# Substitutions in a minibinder against a small GTPase

The target is a small monomeric GTPase from Pleocyemata.

Target sequence: MGLIISRILSLIQSQKPCRILMVGLDGAGKTTILYKLKLGEVVTTIPTIGFNVETLEYKNISFTVWDVGGQTKIRPLWRHYFQNTAAIIYVVDTNDPQRLSEAKEELDFMLIDEELHQCPLLVMANKQDLPNAVSPAHVTDALNLHNQKRPWYVQGTCAPNSSGLYDALDWLAKEVGK

Starting minibinder, 70 residues: MSPLERAPRLARERGTDLILIQFPTPEPIDLKAFQEKQERKFPGYEVIYAEQIRFGPDDYQTNLIFEKKQ

Co-folded model of the target and the binder:
């Protein structure tokens, strides 16, 4: 397995600021994915009012990460992070299919925002190693992705062993580099 | 439950903003030097917890918790 960062090197070489949002329901594996990138410190902001945000900055690339779901009153605060977003990574726990409808609702709410118009959407169908995991095809149907007008891709992943992350980031880098 | 796992509850209980730093490394690092470096990045905050955990022979994690100053 090659280095995961080798697939995003073109984004680094461009030197353009590149914000990548990584969102999903709590427990989907977002923090584990950040650690597997091995790019540096993960900084988590825990405000008394608002929502927790994890960031990982490496050169011109910024991963900005938070849990969707919970209180709908905080959704307007998400817009702070939509400016200059190059792509969206949506992480789904495939071993928890009971929450797929909630995951779809949160994704739909985020994607109607015009600041994210035409942003490529990478879905990480995570936890594929677990016994009750549904397929990436099942996730595609559950999120109704065939009706999306933006570029999108669904990649099965297992964050603890880095399975699928290389291919997922390869697709993302090619889409952002267009 | 570690202080890191309790941080969201701690923020609610103390009524203050927190910043967590989690830094995975293949080798142990100088915790004091790392803490001083991070303190310079967040001047309105003070460190209230610091640790370095070994998960395996090449798997360390240095964790800090900052609390916003008055």
């Amino acid at each position: 397995m090659g280095l995961i960062i080798s697939r995003i090197l073109s984004l680094i070489q461009s030197q353009k600021p590149c914000r990548i949002l990584m969102v999903g329901l709590d427990g989907a594996g977002k923090t584990t994915i950040l650690y597997k990138l091995k790019l540096g410190e993960v900084v988590t902001t825990i405000p008394t009012i608002g929502f927790n945000v994890e960031t990982l900055e490496y050169k011109n690339i910024s991963f900005t990460v938070w849990d969707v779901g919970g209180q709908t009153k905080i959704r307007p605060l998400w817009r702070h992070y939509f400016q200059n977003t190059a792509a969206i990574i949506y992480v789904v726990d495939t071993n928890d299919p009971q929450r797929l409808s909630e995951a779809k609702e949160e994704l739909d709410f985020m994607l109607i925002d015009e600041e994210l118009h035409q942003c490529p959407l990478l879905v990480m169908a995570n936890k594929q190693d677990l016994p009750n995991a549904v397929s990436p095809a099942h996730v595609t149907d559950a999120l109704n992705l065939h009706n999306q007008k933006r570029p999108w891709y669904v990649q099965g992943t297992c964050a603890p062993n880095s399975s699928g992350l290389y291919d997922a980031l390869d697709w993302l880098a090619k889409e952002v580099g267009k | 439950m570690s202080p890191l796992e309790r941080a969201p509850r701690l923020a609610r209980e103390r009524g203050t903003d927190l910043i967590l730093i989690q830094f995975p490394t293949p080798e142990p690092i100088d915790l004091k030097a790392f803490q001083e470096k991070q303190e310079r990045k967040f001047p309105g905050y003070e460190v209230i917890y610091a640790e370095q955990i070994r998960f395996g022979p090449d798997d360390y994690q240095t964790n800090l918790i900052f609390e916003k100053k008055q």

All structures and outcomes here are predictions from a model, and none has been checked by experiment.

## Candidate 1: Asp17Thr

Asp17Thr scores far below the starting design, which remains the incumbent. Binder Asp17 sits in a loop, resting against target Pro47 and hydrogen bonding to target Thr48, including its backbone. With threonine, the model cannot place the binder reliably. A neutral, β-branched side chain probably cannot reproduce the bonds that the carboxylate accepts.

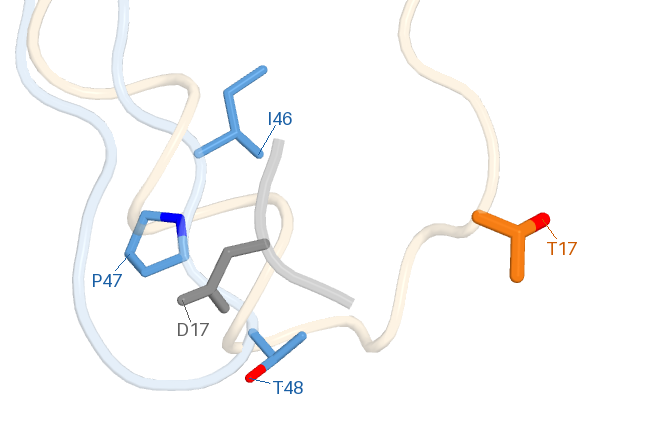
Asp17Thr is overlaid on the earlier design's pose near target Ile46, Pro47 and Thr48, with the old side chain gray, the new one orange and target residues blue. These views use one predicted model apiece and draw its polar contacts as dashes; only those that persist from model to model count as bonds in the text.

## Candidate 2: Phe34Ile

Phe34Ile is a large predicted loss. Phe34, in the binder's second helix, lies against target Glu41, while the isoleucine variant has no dependable docked position. Isoleucine keeps the hydrophobic character but lacks the flat ring and suits a helix less well, so local packing may suffer.

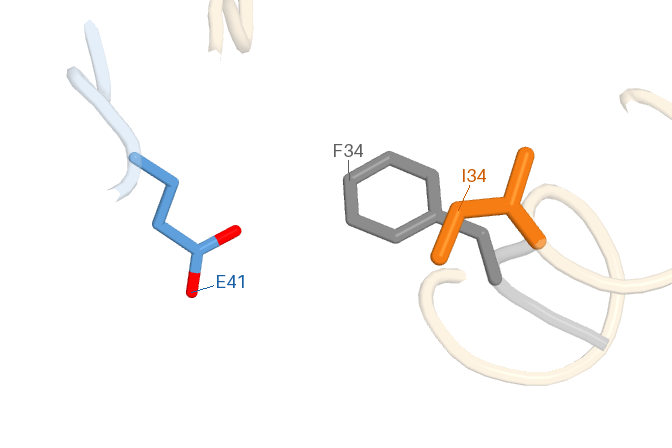
Phe34Ile is shown beside target Glu41.

## Candidate 3: Asp17Asn

Asp17Asn is strongly disfavored by the calculation. The loop's contacts with target Pro47 and Thr48 give way to an uncertain complex. Asparagine is nearly the same size as aspartate, but it removes the charge and turns an acceptor oxygen into a donor group. Together with the threonine result, this suggests that the carboxylate itself matters.

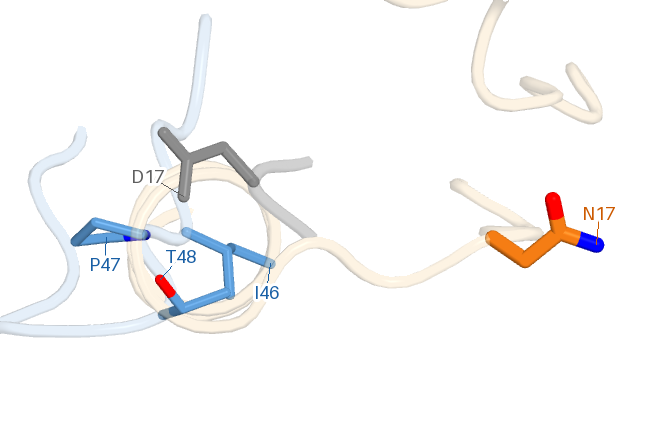
Asp17Asn is superimposed on the earlier pose, with target Ile46, Pro47 and Thr48.

## Candidate 4: Gln61Arg

Gln61Arg is predicted to improve binding, and this candidate becomes the incumbent. On the binder's third strand, glutamine only grazes target Tyr35. Arginine settles against that tyrosine, and binder Pro24 gains contact with it too. A long side chain ending in a flat guanidinium group is well suited to an aromatic neighbor, which may account for the gain.

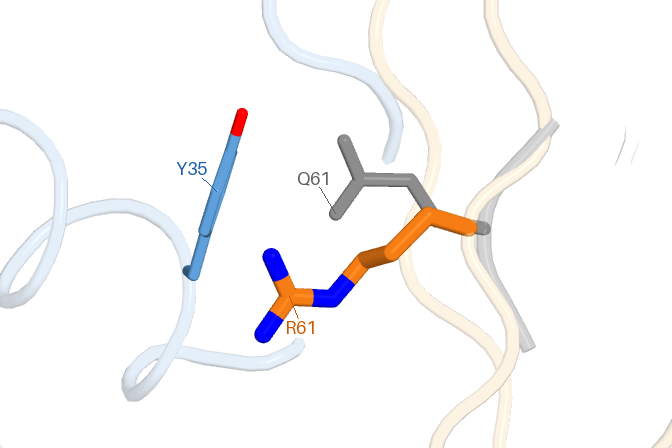
Gln61Arg appears next to target Tyr35.

## Candidate 5: Leu20Tyr

Leu20Tyr gives a much poorer predicted binder than the incumbent. Leu20, on the binder's first strand, forms a backbone hydrogen bond with target Thr44 and also nestles against it. No trustworthy complex emerges with tyrosine. Its larger, stiffer side chain may keep the two backbones from coming close enough to pair.

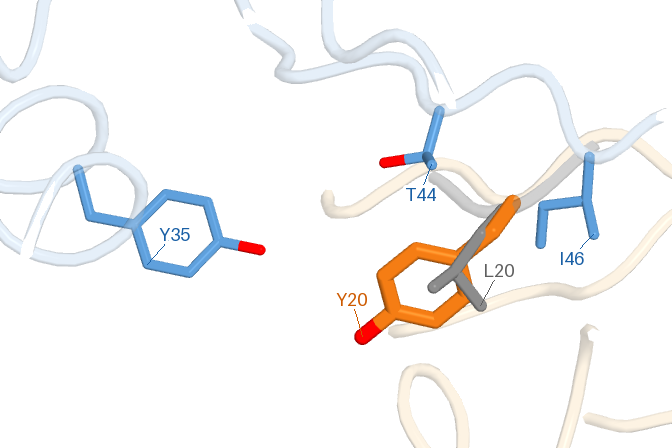
Leu20Tyr is drawn with target Tyr35, Thr44 and Ile46.

## Candidate 6: Phe42Tyr

Phe42Tyr scores about level with the incumbent and is not carried forward. In this binder loop, phenylalanine leans on target Val43, whereas tyrosine only brushes it. The added hydroxyl seems tolerated, and the looser contact has no evident cost.

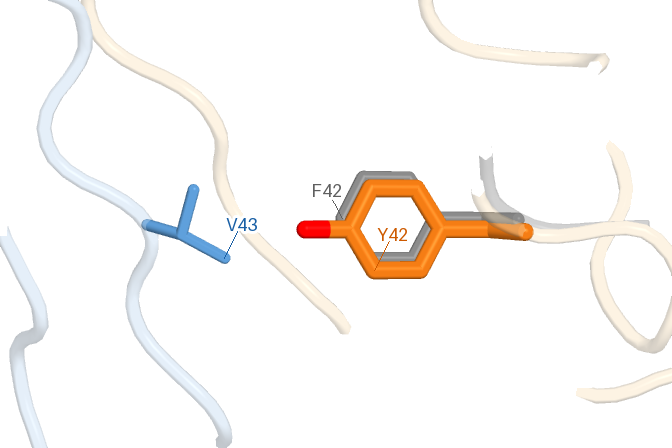
Phe42Tyr is shown alongside target Val43.

## Candidate 7: Phe34Arg

Phe34Arg is predicted to impair binding severely. In the incumbent, binder Phe34 has no consistent contact with the target, and arginine makes only a glancing one with target Glu41 despite their opposite charges. Binder Pro8 gains contact with target Ile46, while binder Phe23 loses target Gly40. Since isoleucine also fares badly at position 34, the ring may serve mainly to support the binder's own fold.

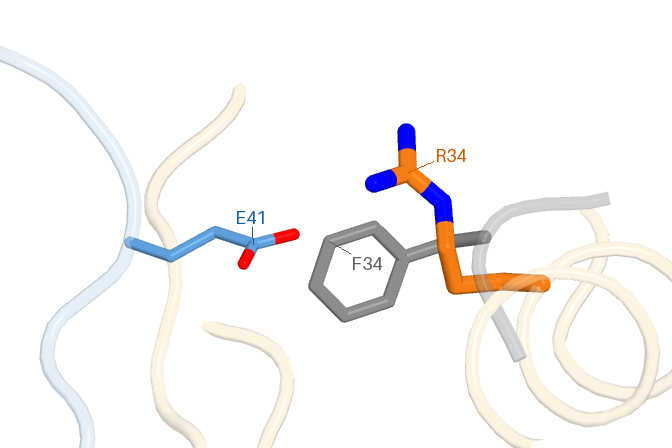
Phe34Arg is pictured with target Glu41.

## Candidate 8: Leu18Phe + Pro24Arg

Leu18Phe + Pro24Arg scores far below the incumbent. Both positions belong to the binder's first strand, where Leu18 pairs its backbone with target Ile46 and Pro24 rests on target Tyr35. The double variant cannot be docked with confidence. Extra bulk at 18 or the loss of proline's rigidity at 24 could be responsible, but neither substitution is tested alone.

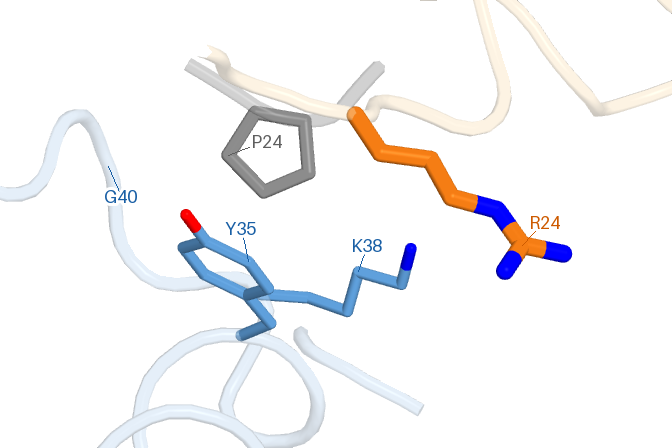
Pro24Arg is laid onto the earlier pose near target Tyr35, Lys38 and Gly40.

## Candidate 9: Leu18Ala + Leu20Pro

Leu18Ala + Leu20Pro brings a large predicted loss. These binder leucines make backbone hydrogen bonds to target Ile46 and Thr44, respectively, and the variant's placement is unresolved. Proline has no amide hydrogen and fits poorly in a paired strand, making it a plausible cause. Alanine also removes hydrophobic bulk, however, and the effects cannot be separated.

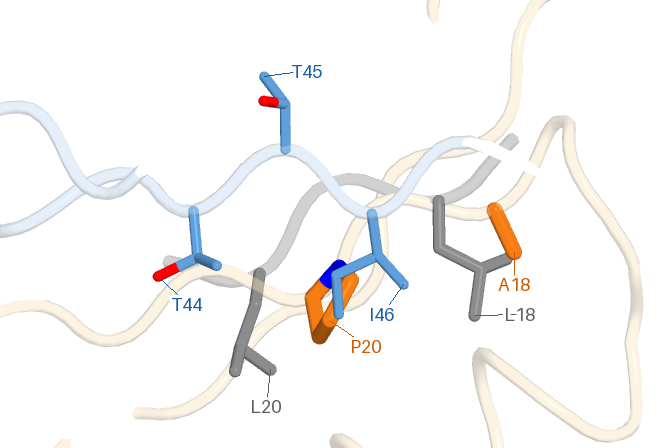
Leu18Ala + Leu20Pro is overlaid on the earlier pose beside target Thr44, Thr45 and Ile46.

## Candidate 10: Thr16Ile

Thr16Ile is heavily disfavored by the calculation. Binder Thr16 is a loop residue with only marginal contact to target Ile46 and Thr48, yet isoleucine leaves no reliable binding mode. Those contacts do not explain so large a loss. The hydroxyl might help shape the loop that presents binder Asp17.

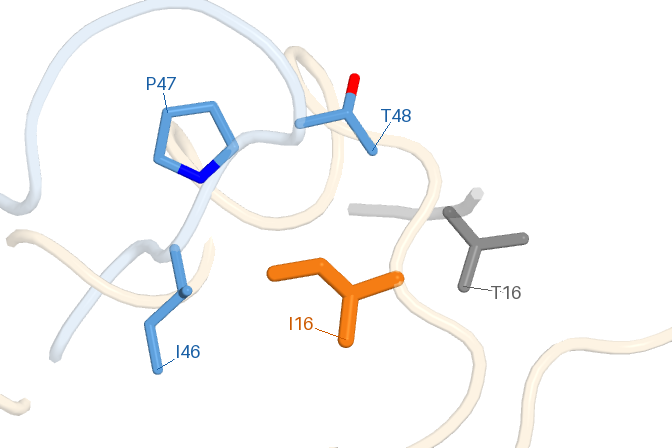
Thr16Ile is set onto the earlier pose, with target Ile46, Pro47 and Thr48.

## Candidate 11: Phe23Lys

Phe23Lys yields a far poorer predicted binder. From the binder's first strand, Phe23 covers target Gly40 and Glu41, and with lysine the model finds no convincing arrangement. Although lysine could in principle pair with the glutamate, this spot seems to prefer a broad ring that can lie over the exposed backbone of a glycine.

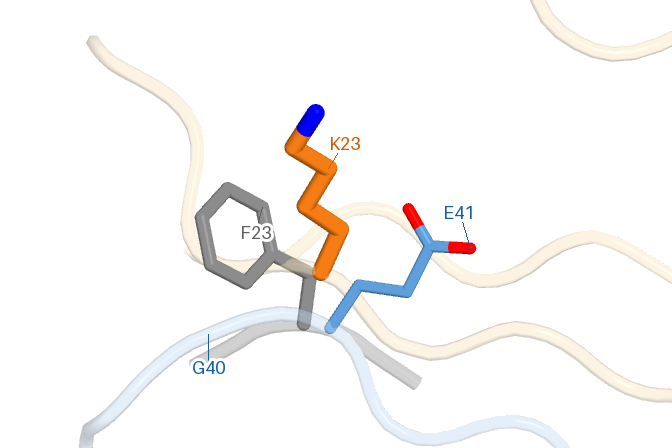
Phe23Lys is shown with target Gly40 and Glu41.

## Candidate 12: Leu20Gly + Phe23Ser

Leu20Gly + Phe23Ser is predicted to impair binding greatly. Binder Gly20 keeps the backbone hydrogen bond to target Thr44 but loses leucine's packing there. Binder Ser23 still meets target Glu41 but no longer Gly40, and binder Pro8 and Leu18 gain packing against target Ile46. Backbone pairing appears insufficient without side-chain bulk along this strand, though the share of each substitution is unknown.

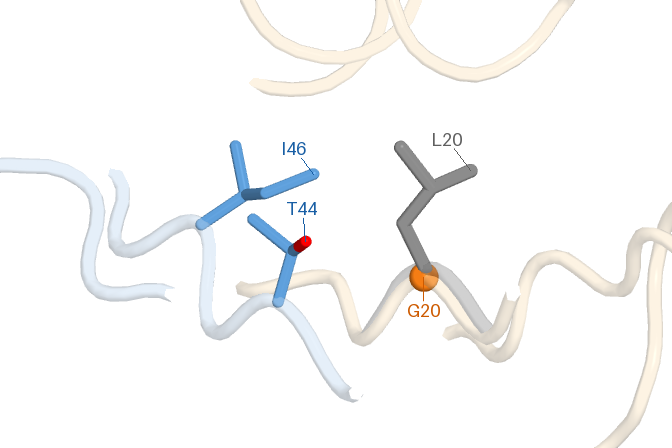
Leu20Gly appears with target Thr44 and Ile46.

## Candidate 13: Ala11Gly

Ala11Gly scores far below the incumbent. Ala11, in the binder's first helix, only skims target Ile46 and Thr48 in this design, and the glycine variant has no well-defined position on the target. So little direct contact is at stake that the cause may lie in glycine's tendency to destabilize helices.

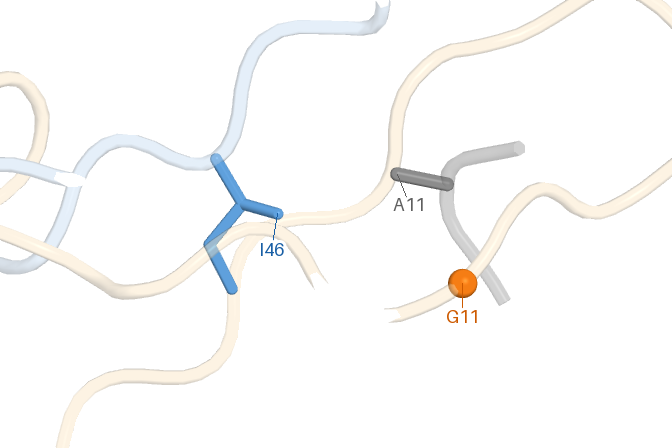
Ala11Gly is superimposed on the earlier pose next to target Ile46.

## Candidate 14: Ile21Val

Ile21Val is a large predicted loss. Ile21 projects from the binder's first strand onto target Glu41 and Val43, and with valine the docking becomes uncertain. Valine is also β-branched and well suited to strands, so the missing carbon is probably needed for a close fit, either against the target or within the binder.

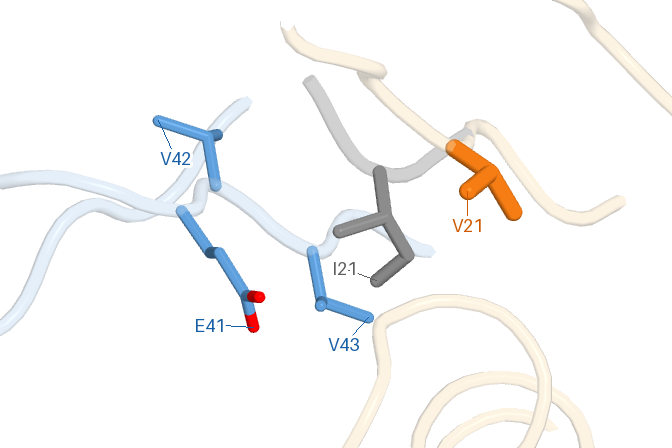
Ile21Val is drawn beside target Glu41, Val42 and Val43.

## Candidate 15: Leu18Ile

Leu18Ile is favored by the calculation and joins Gln61Arg in the incumbent. Binder Ile18 retains the backbone hydrogen bond with target Ile46 and adds packing against the same residue. Branching at the β-carbon favors strand geometry and may bring hydrophobic surface closer to the target. The predicted gain comes even though binder Arg61 loses its packing against target Tyr35.

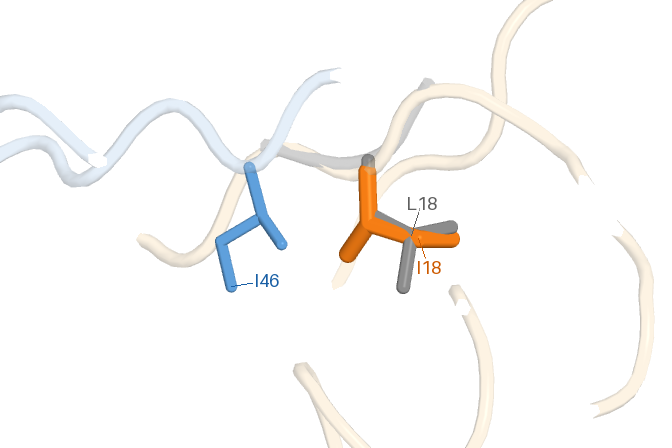
Leu18Ile is pictured next to target Ile46.

## Candidate 16: Ala11Asn

Ala11Asn makes a much poorer predicted binder. In the current incumbent, binder Ala11 sits snugly against target Ile46, while the asparagine variant cannot be placed with any assurance. In the helix as it stands, a larger polar group may be hard to accommodate beside that hydrophobic side chain.

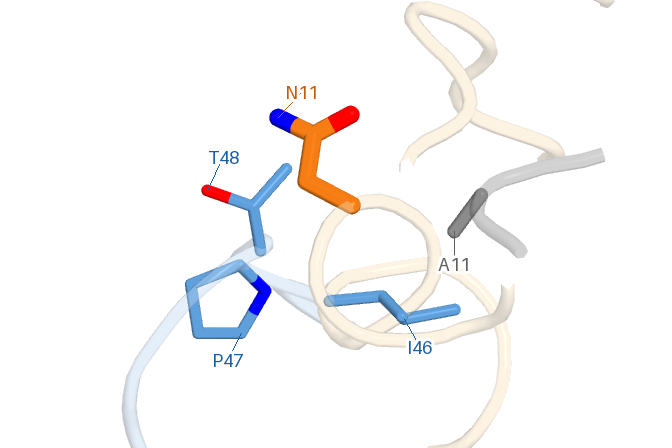
Ala11Asn is laid over the earlier pose near target Ile46, Pro47 and Thr48.

## Candidate 17: Pro8Gln + Ala11Asn

Pro8Gln + Ala11Asn scores above the incumbent, and both substitutions are carried forward. Binder Asn11 keeps the packing that alanine has with target Ile46 and adds hydrogen bonds to the backbone of target Ile46 and Pro47. Binder Gln8, like proline, has only faint contact with target Ile46, and it also grazes target Asn52.

Because Ala11Asn alone is a large predicted loss, its effect depends on position 8. Removing proline may let the first helix adjust so that the asparagine amide reaches the target backbone. Pro8Gln is not tested alone, so its separate contribution is unknown.

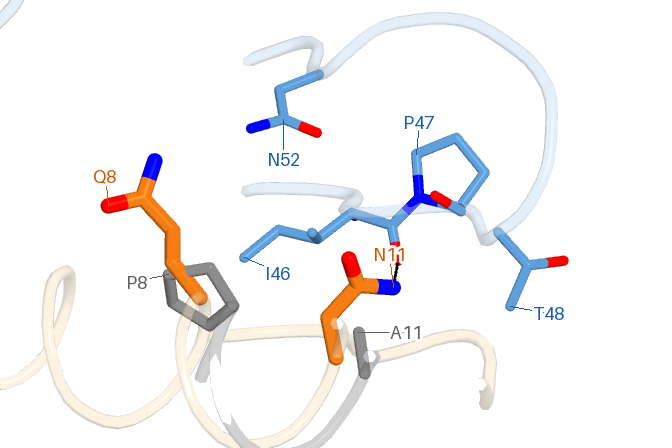
Pro8Gln + Ala11Asn is shown with target Ile46, Pro47, Thr48 and Asn52.

## Candidate 18: Ala7Val

Ala7Val is strongly disfavored by the calculation, and the incumbent stands. Ala7, in the binder's first helix, has minimal contact with target Ile46, and valine leaves the complex poorly determined. That contact says little about the cause. A β-branched residue may strain the helix or crowd its neighbors.

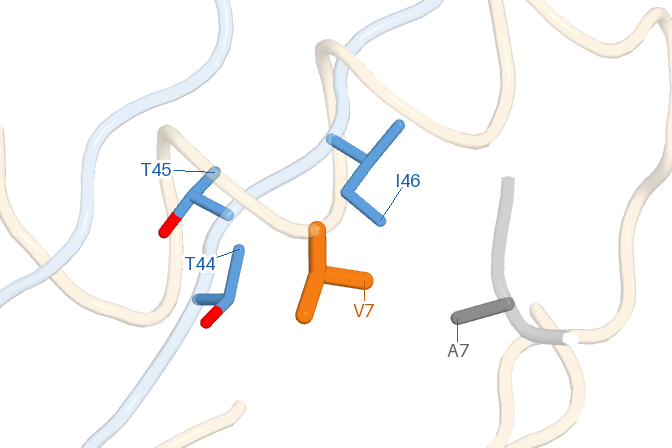
Ala7Val is overlaid on the earlier pose beside target Thr44, Thr45 and Ile46.

## Pro8Gln + Ala11Asn + Leu18Ile + Gln61Arg

The best design overall is candidate 17, which carries these four substitutions. It is a far better predicted binder than the start, and its interface is modelled with confidence.

Final sequence: MSPLERAQRLNRERGTDIILIQFPTPEPIDLKAFQEKQERKFPGYEVIYAEQIRFGPDDYRTNLIFEKKQ

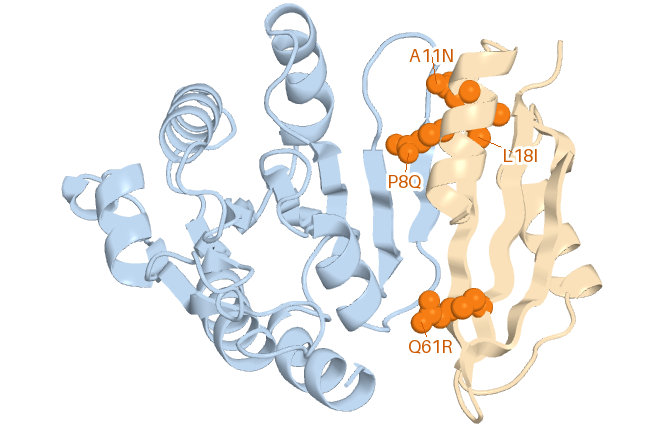
The whole final complex is shown with the target pale blue, the binder pale orange and the side chains that differ from the start as orange spheres.

## What the predictions favor against this target

The predictions favor a binder strand that pairs with the target backbone, joining binder Ile18, Leu20 and Gln22 to target Ile46, Thr44 and Val42, respectively. Its side chains should fit closely, with isoleucine preferred to leucine at 18 and to valine at 21, leucine at 20, and phenylalanine at 23 over target Gly40 and Glu41.

Polar groups flank this strand. The calculation prefers aspartate at binder position 17 for target Thr48, and favors asparagine at 11, which bonds to the target backbone, when Gln8 accompanies it. Binder Gln22 hydrogen bonds to target Tyr35, while binder Gln38 and Lys41 give target Glu41 a hydrogen bond and a salt bridge, though these positions are never varied. Arginine is favored at binder position 61, even though its packing with target Tyr35 does not persist. Either phenylalanine or tyrosine serves at binder position 42, near target Val43.

The predictions argue against stripping bulk from the pairing strand, putting tyrosine at 20, neutralizing binder Asp17, or introducing Asn11 while Pro8 remains. They also favor keeping binder Ala7, Thr16 and Phe34, where every replacement tried is a large predicted loss despite little direct contact with the target in the final design.